# Reshaping a minibinder against a bacterial nucleotidyltransferase

The surface this binder covers has a helical patch bearing a tryptophan, a neighbouring loop with accessible backbone, and a flank of charged side chains and prolines. It belongs to a bacterial nucleotidyltransferase family protein.

Target sequence: MQIHQDLSLAEIAAIVSDALTKADIIAILTGGGVVTVYSENEYQSDDLDFISPASSQKLEQAMSQLGFSKEGRYFIHPHTNYYVEFPPSPLMIGEEYIDYRECTVQKIGELDLHILTPTLCVMDRLAAFYHWNDRQSLDQAVMVAKRHPIDFQKVKSWSRKEKHQQKYQDFLDSLEN

Starting minibinder, 63 residues: MREYLEKELEKVKQEFLEYMREEGIYNYSRRSLEMFPDWLKENYPELYEDEEFQEILEDFMNQ

Here is the predicted structure of the unmutated complex.
Amino acid sequence: MQIHQDLSLAEIAAIVSDALTKADIIAILTGGGVVTVYSENEYQSDDLDFISPASSQKLEQAMSQLGFSKEGRYFIHPHTNYYVEFPPSPLMIGEEYIDYRECTVQKIGELDLHILTPTLCVMDRLAAFYHWNDRQSLDQAVMVAKRHPIDFQKVKSWSRKEKHQQKYQDFLDSLEN
Amino acid sequence: MREYLEKELEKVKQEFLEYMREEGIYNYSRRSLEMFPDWLKENYPELYEDEEFQEILEDFMNQ
């Protein structure tokens, strides 16, 4: 599929994810772009973060096949305003390492997008709220949790390990409003 | 006034988070937060030494 200016963040992410998979590159969409996917664009991110263990050289080759060019740590394309970044492995949410096999695939059109689960997305946003008091990230976690089933026992257990049981309660309180 | 300094904290917080990404640190954690005061002292020494800002910073760090 060709990248053009009318594509949404989710469509660009799926094109990138599917192409990386076909090149035998493991890559998982993380960060604010996941909220965009699970909130059906209620929250709109400007960038895409894919966690990958692949080398910079392999990633650059695959991305150039899609028409992206590297500018510093970002990949940019003349036909989209979304930029792509590859944070280094391993995938971490707060202080917890996440196995790539815990992640999921979302169908976007006919393409496979390798992405965090809604539960992991909530945890990722809550990590910013817990440790950096980022209330915008709390709002994003609530957006996702209102739209998708969340494993609340997993989030609760992880919140205890992160030593933020009170902020977990704040998250639950925000969900009821 | 305190409102001004709280806006300054938010500004330098976002700059520090970008610095962390440049250093390859993308996860939000208490461990990464604890690097913030030393970074402030190095990069914003006049703000860091402001006594009222130190109260604001302490409140933020002990949230």

At the outset, binder residues K13, F16, L17, Y28, L33, F36 and F60 gather around target W132, while binder E18 and E22 pair with target R73. Each design changes the best so far, called the incumbent. All structures and binding effects here are computed rather than measured, and may be mistaken.

## Design 1: R21K and L33V

Binder R21, in helix 1, forms salt bridges with target D49 and E85 but lies near the like-charged R73. Binder L33, in helix 2, touches target W132.

In the predictions, the pair appears to boost binding, and this design becomes the incumbent. K21 gives up those bridges and rests against target R73, while V33 touches both H131 and W132. The smaller valine may fit more closely, but neither change is tested alone.

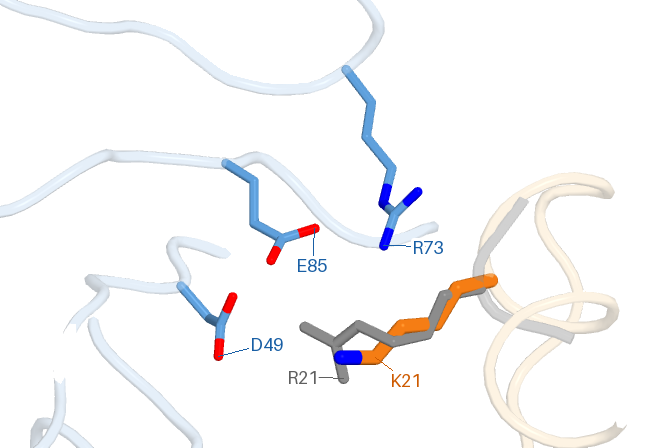
R21K, with the old side chain gray, the new one orange, and target D49, R73 and E85 blue. Throughout, dashed lines are the polar contacts of just the one model drawn; a bond that most other predictions lack is treated as absent in the text.

## Design 2: K13D, E22A and R30H

In helix 1, K13 touches target W132 and hydrogen-bonds to its backbone, and E22 pairs with target R73. In helix 2, the backbone of R30 bonds to target E95.

Predicted binding after these changes is sharply reduced, and the incumbent stays. No reliable pose emerges, so lost anchoring at the tryptophan and arginine is only a plausible explanation.

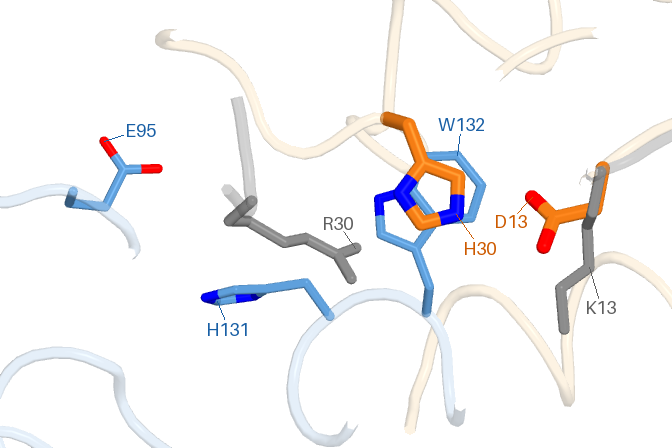
R30H and K13D laid onto the earlier pose, with target E95, H131 and W132.

## Design 3: L17H and F60G

L17 in helix 1 and F60 in helix 4 both lie against target W132.

With these changes, the modelled association seems to deteriorate badly, and both are dropped. The binder cannot be placed with confidence. A polar histidine and a glycine with no side chain probably dismantle the tryptophan's nonpolar surroundings.

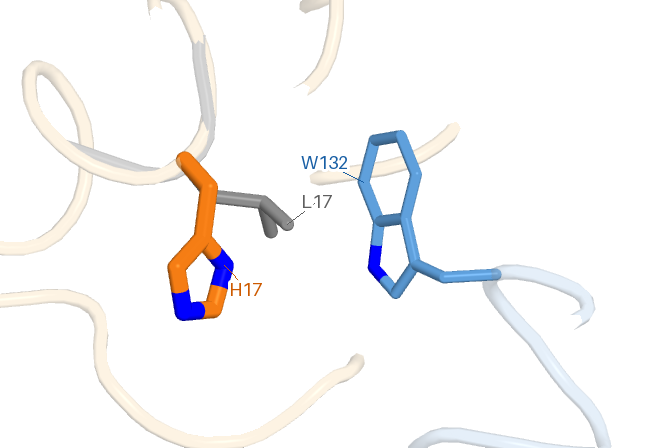
L17H laid onto the earlier pose, beside target W132.

## Design 4: R31K

R31, in helix 2, holds target E95 through a salt bridge and a backbone hydrogen bond.

As long as R31K is included, the binder is expected to outbind the incumbent, so the change is kept. K31 retains the backbone bond and leans on target E95 without the salt bridge, while binder Y26 shifts toward target R73, E85 and P87. That shift may contribute, though the contacts give no clear reason.

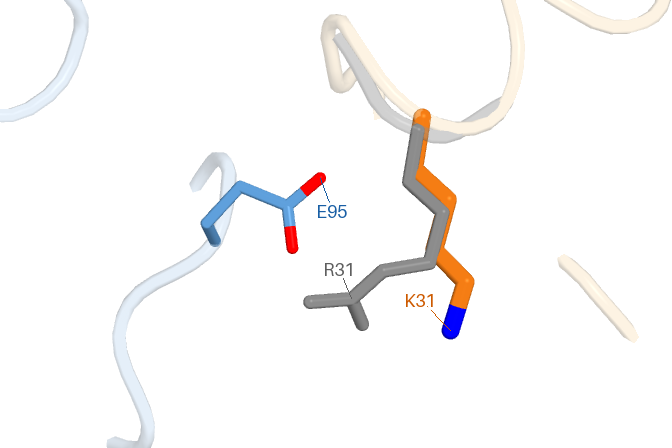
R31K beside target E95.

## Design 5: E18W and E22Y

Both helix 1 glutamates form salt bridges with target R73.

As computed, the aromatic pair appears to compromise binding and is discarded. Both rings touch target R73; W18 also hydrogen-bonds to target Y74, and Y22 reaches target E85, P87 and P88. These additions apparently fail to repay the loss of charge pairing.

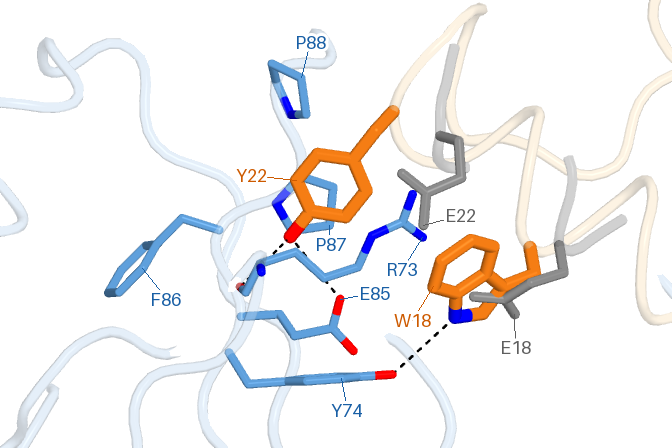
E22Y and E18W with target R73, Y74, E85, F86, P87 and P88.

## Design 6: L17Y

L17 offers target W132 a nonpolar surface from helix 1.

Binding after L17Y is predicted to fall steeply, so leucine stays. Tyrosine still touches the tryptophan, but binder Q63 loses a hydrogen bond to target K167. The larger, hydroxyl-bearing ring may crowd the pocket.

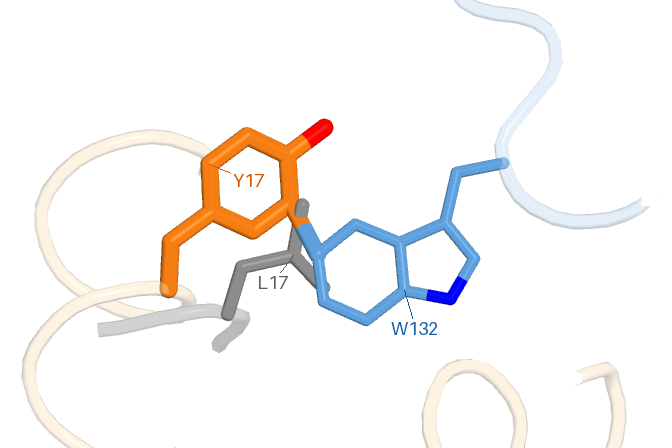
L17Y beside target W132.

## Design 7: N27P

N27, in the loop after helix 1, touches target M92 and hydrogen-bonds to the backbone of target G94.

With N27P, the predicted association seems to hold, and the incumbent is unchanged. The backbone of P27 bonds to target W132, while binder Y26 leaves the charged flank for target M92, I93 and G94. Gains and losses may cancel.

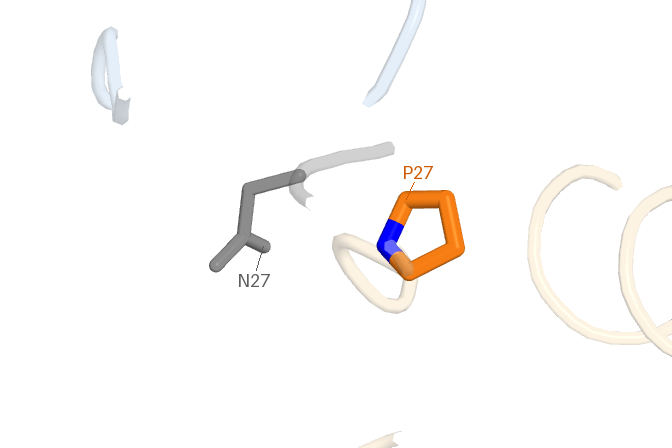
N27P, with the old binder laid onto the new pose.

## Design 8: L17I, E22D and D50N

L17 touches target W132, and E22 both lies against and pairs with target R73. Binder D50, in a loop, has no lasting target contact.

Carrying these changes, the binder is expected to underperform the incumbent, which stays. I17 keeps the tryptophan contact, joined by binder M20, while the shorter D22 keeps only the salt bridge. Looser contact with the arginine could matter, but the effects cannot be separated.

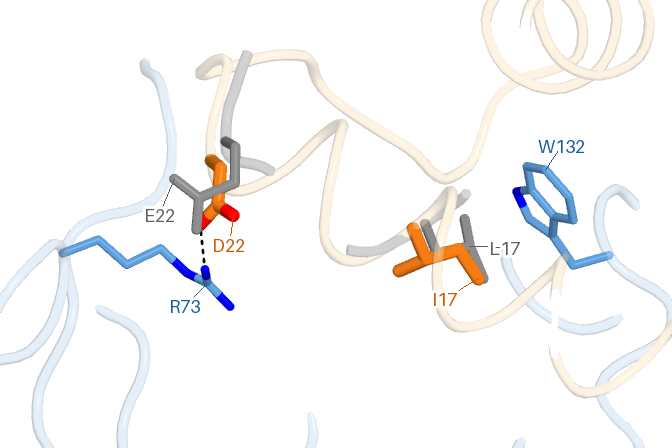
E22D and L17I with target R73 and W132.

## Design 9: K41E

K41 sits in helix 2 and makes no persistent contact with the target.

In the model, K41E appears to be neutral and is not adopted. Glutamate does not engage the target either, which probably explains why reversing the charge matters little.

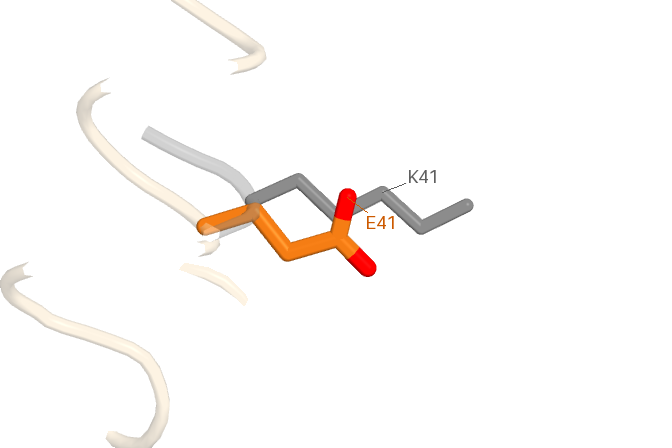
K41E, with no target residue near enough to draw.

## Design 10: Y26K and Y28L

In the binder's loop, Y26 hydrogen-bonds to target R73 and E85 and covers P87 and P88. Binder Y28 lies across target A127, A128 and W132.

Computed binding after this pair is greatly reduced, and neither change is kept. K26 forms salt bridges with target D47, D49 and E85, yet binder E18 and E22 lose theirs to target R73. L28 no longer reaches target A127. New charge pairs seem a poor trade for the aromatic surfaces and the hold on the arginine.

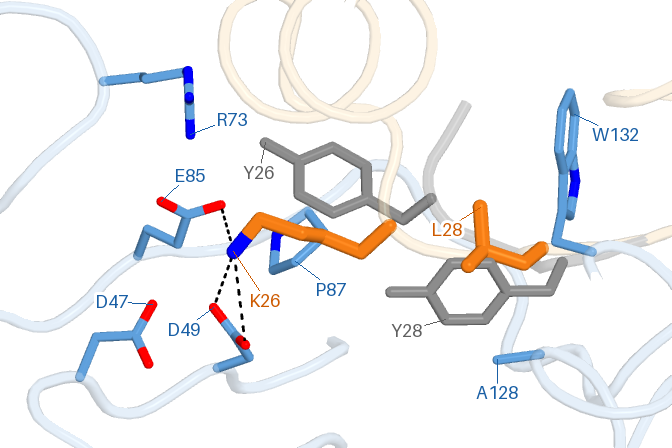
Y26K and Y28L with target D47, D49, R73, E85, P87, A128 and W132.

## Design 11: E22M

E22 rests against target R73 and complements its charge.

With E22M, the modelled association seems to deteriorate severely, so glutamate stays. Methionine still touches the arginine, but the salt bridge is gone, as is binder Y26's hydrogen bond to that residue. This isolated change suggests that negative charge matters more here than contact alone.

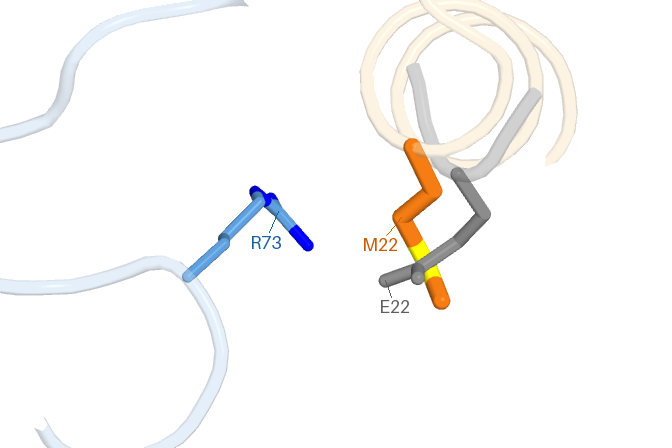
E22M beside target R73.

## Design 12: S32T

S32, in helix 2, only grazes target W132.

With S32T included, the binder is expected to track the incumbent closely, and serine is retained. Threonine is equally peripheral, so its extra methyl group probably finds little to do.

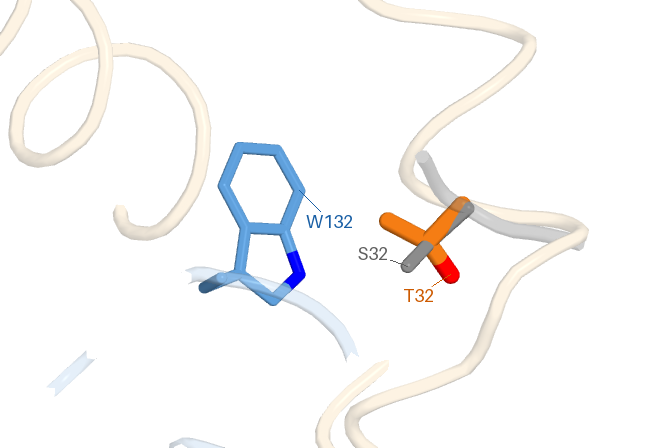
S32T beside target W132.

## Design 13: E8K and L17I

Both positions lie in helix 1, where E8 has no regular target partner and L17 touches target W132.

By prediction, the pair appears to compromise binding and is set aside. K8 remains uninvolved and I17 still meets the tryptophan, so the contacts do not explain the decline.

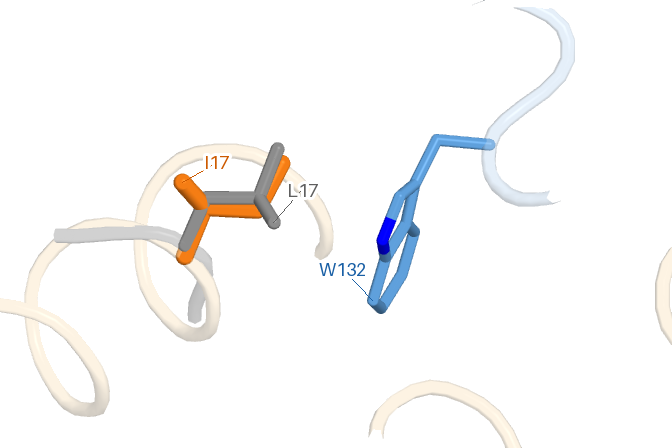
L17I beside target W132.

## Design 14: K13R and Y28N

K13 touches target W132 and bonds to its backbone, while binder Y28 spans target A127, A128 and W132.

Predicted binding after these changes is much reduced, and the incumbent stands. R13 keeps the contact but loses the hydrogen bond, and N28 reaches only the alanines. Either could loosen the hold on the tryptophan.

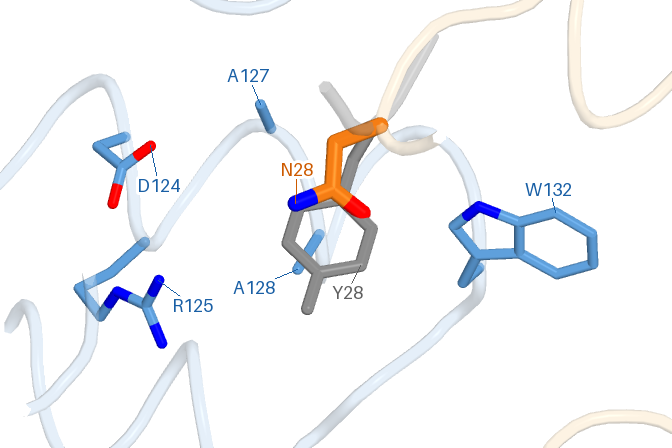
Y28N with target D124, R125, A127, A128 and W132.

## Design 15: K13I, Y26E and F36K

K13 and helix 2's F36 both touch target W132. Binder Y26 sits among target R73, E85, P87 and P88.

With this trio, the computed association seems to deteriorate drastically, and nothing is carried forward. There is no trustworthy pose to inspect. Possible causes include isoleucine's lack of a hydrogen-bonding side chain, an acid near target E85, and a charge inside the nonpolar pocket.

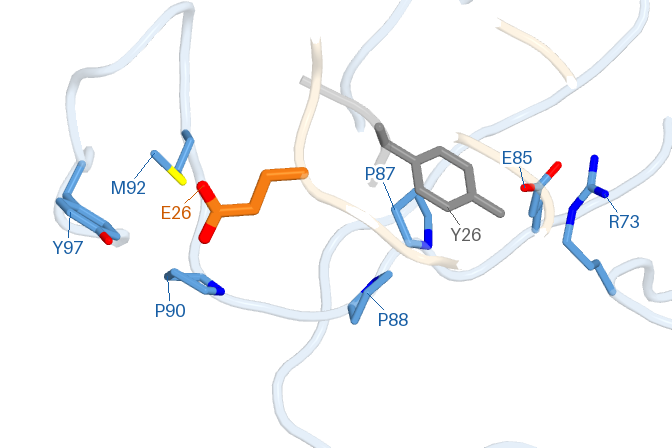
Y26E laid onto the earlier pose, with target R73, E85, P87, P88, P90, M92 and Y97.

## Design 16: L17I, E22D and N27P

L17 touches target W132, E22 pairs with target R73, and loop residue N27 meets target M92 and G94.

As long as all three changes are included, the binder is expected to outbind the incumbent, and it takes over. I17 retains the tryptophan contact and D22 the salt bridge. The backbone of P27 bonds to target W132, binder M20 joins the pocket, and binder Y26 moves onto target M92, I93 and G94.

N27P alone is predicted to be neutral, and the other two fare worse alongside D50N. The changes may therefore cooperate, perhaps through a stiffer loop that suits the reshaped pocket.

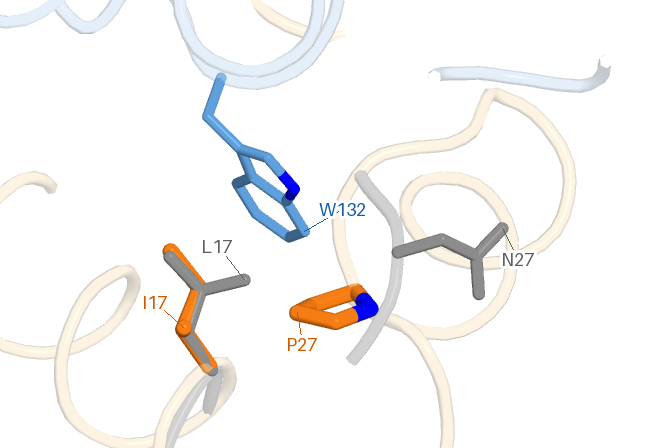
N27P and L17I near target W132, with the old binder laid onto the new pose.

## Design 17: Y26P and D59E

Y26 now lies along target M92, I93 and G94, hydrogen-bonding to that loop's backbone. Binder D59, in helix 4, has no stable target contact.

In the predictions, the pair appears to compromise binding heavily and is rejected. The pose is unresolved. Losing the tyrosine's ring and hydroxyl is the likelier cause, although it is not isolated.

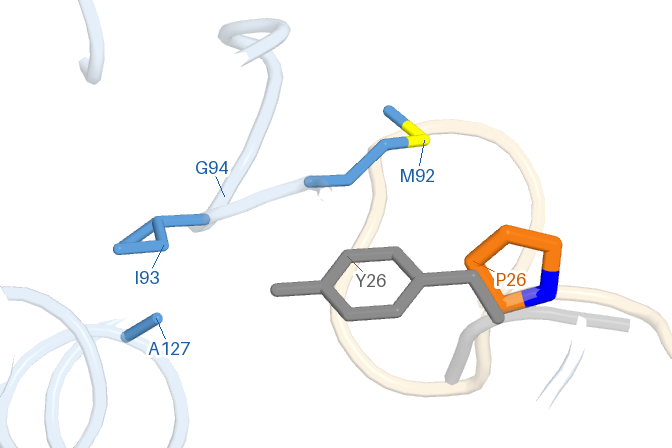
Y26P laid onto the earlier pose, with target M92, I93, G94 and A127.

## The resulting binder

Design 16 is the best overall, carrying L17I, R21K, E22D, N27P, R31K and L33V. It is predicted to bind far better than the starting design, with a confidently modelled interface.

Final sequence: MREYLEKELEKVKQEFIEYMKDEGIYPYSRKSVEMFPDWLKENYPELYEDEEFQEILEDFMNQ

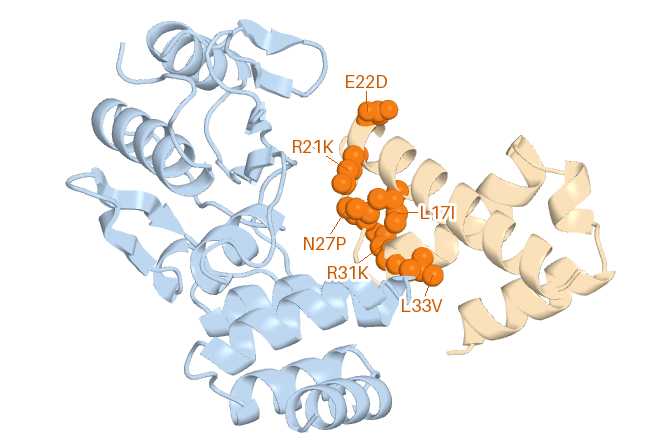
The final complex, with the target pale blue, the binder pale orange, and side chains that differ from the start as orange spheres.

## What this target wants

The predictions favor a nonpolar enclosure for target W132, built from binder F16, I17, M20, Y28, V33, F36 and F60, with K13 bonding to the tryptophan's backbone. They also favor acids at binder positions 18 and 22 facing target R73, and tyrosine at 26, which can lie on either the charged flank or the target's M92 to G94 loop. Lysine is preferred to arginine at binder position 31. K21 and V33 are supported as a pair, and I17, D22 and P27 only as a set.

The predictions argue against tyrosine at binder position 17, an uncharged residue at 22, and combinations that remove the loop tyrosines or put polar groups into the pocket. Peripheral changes such as S32T and K41E offer little.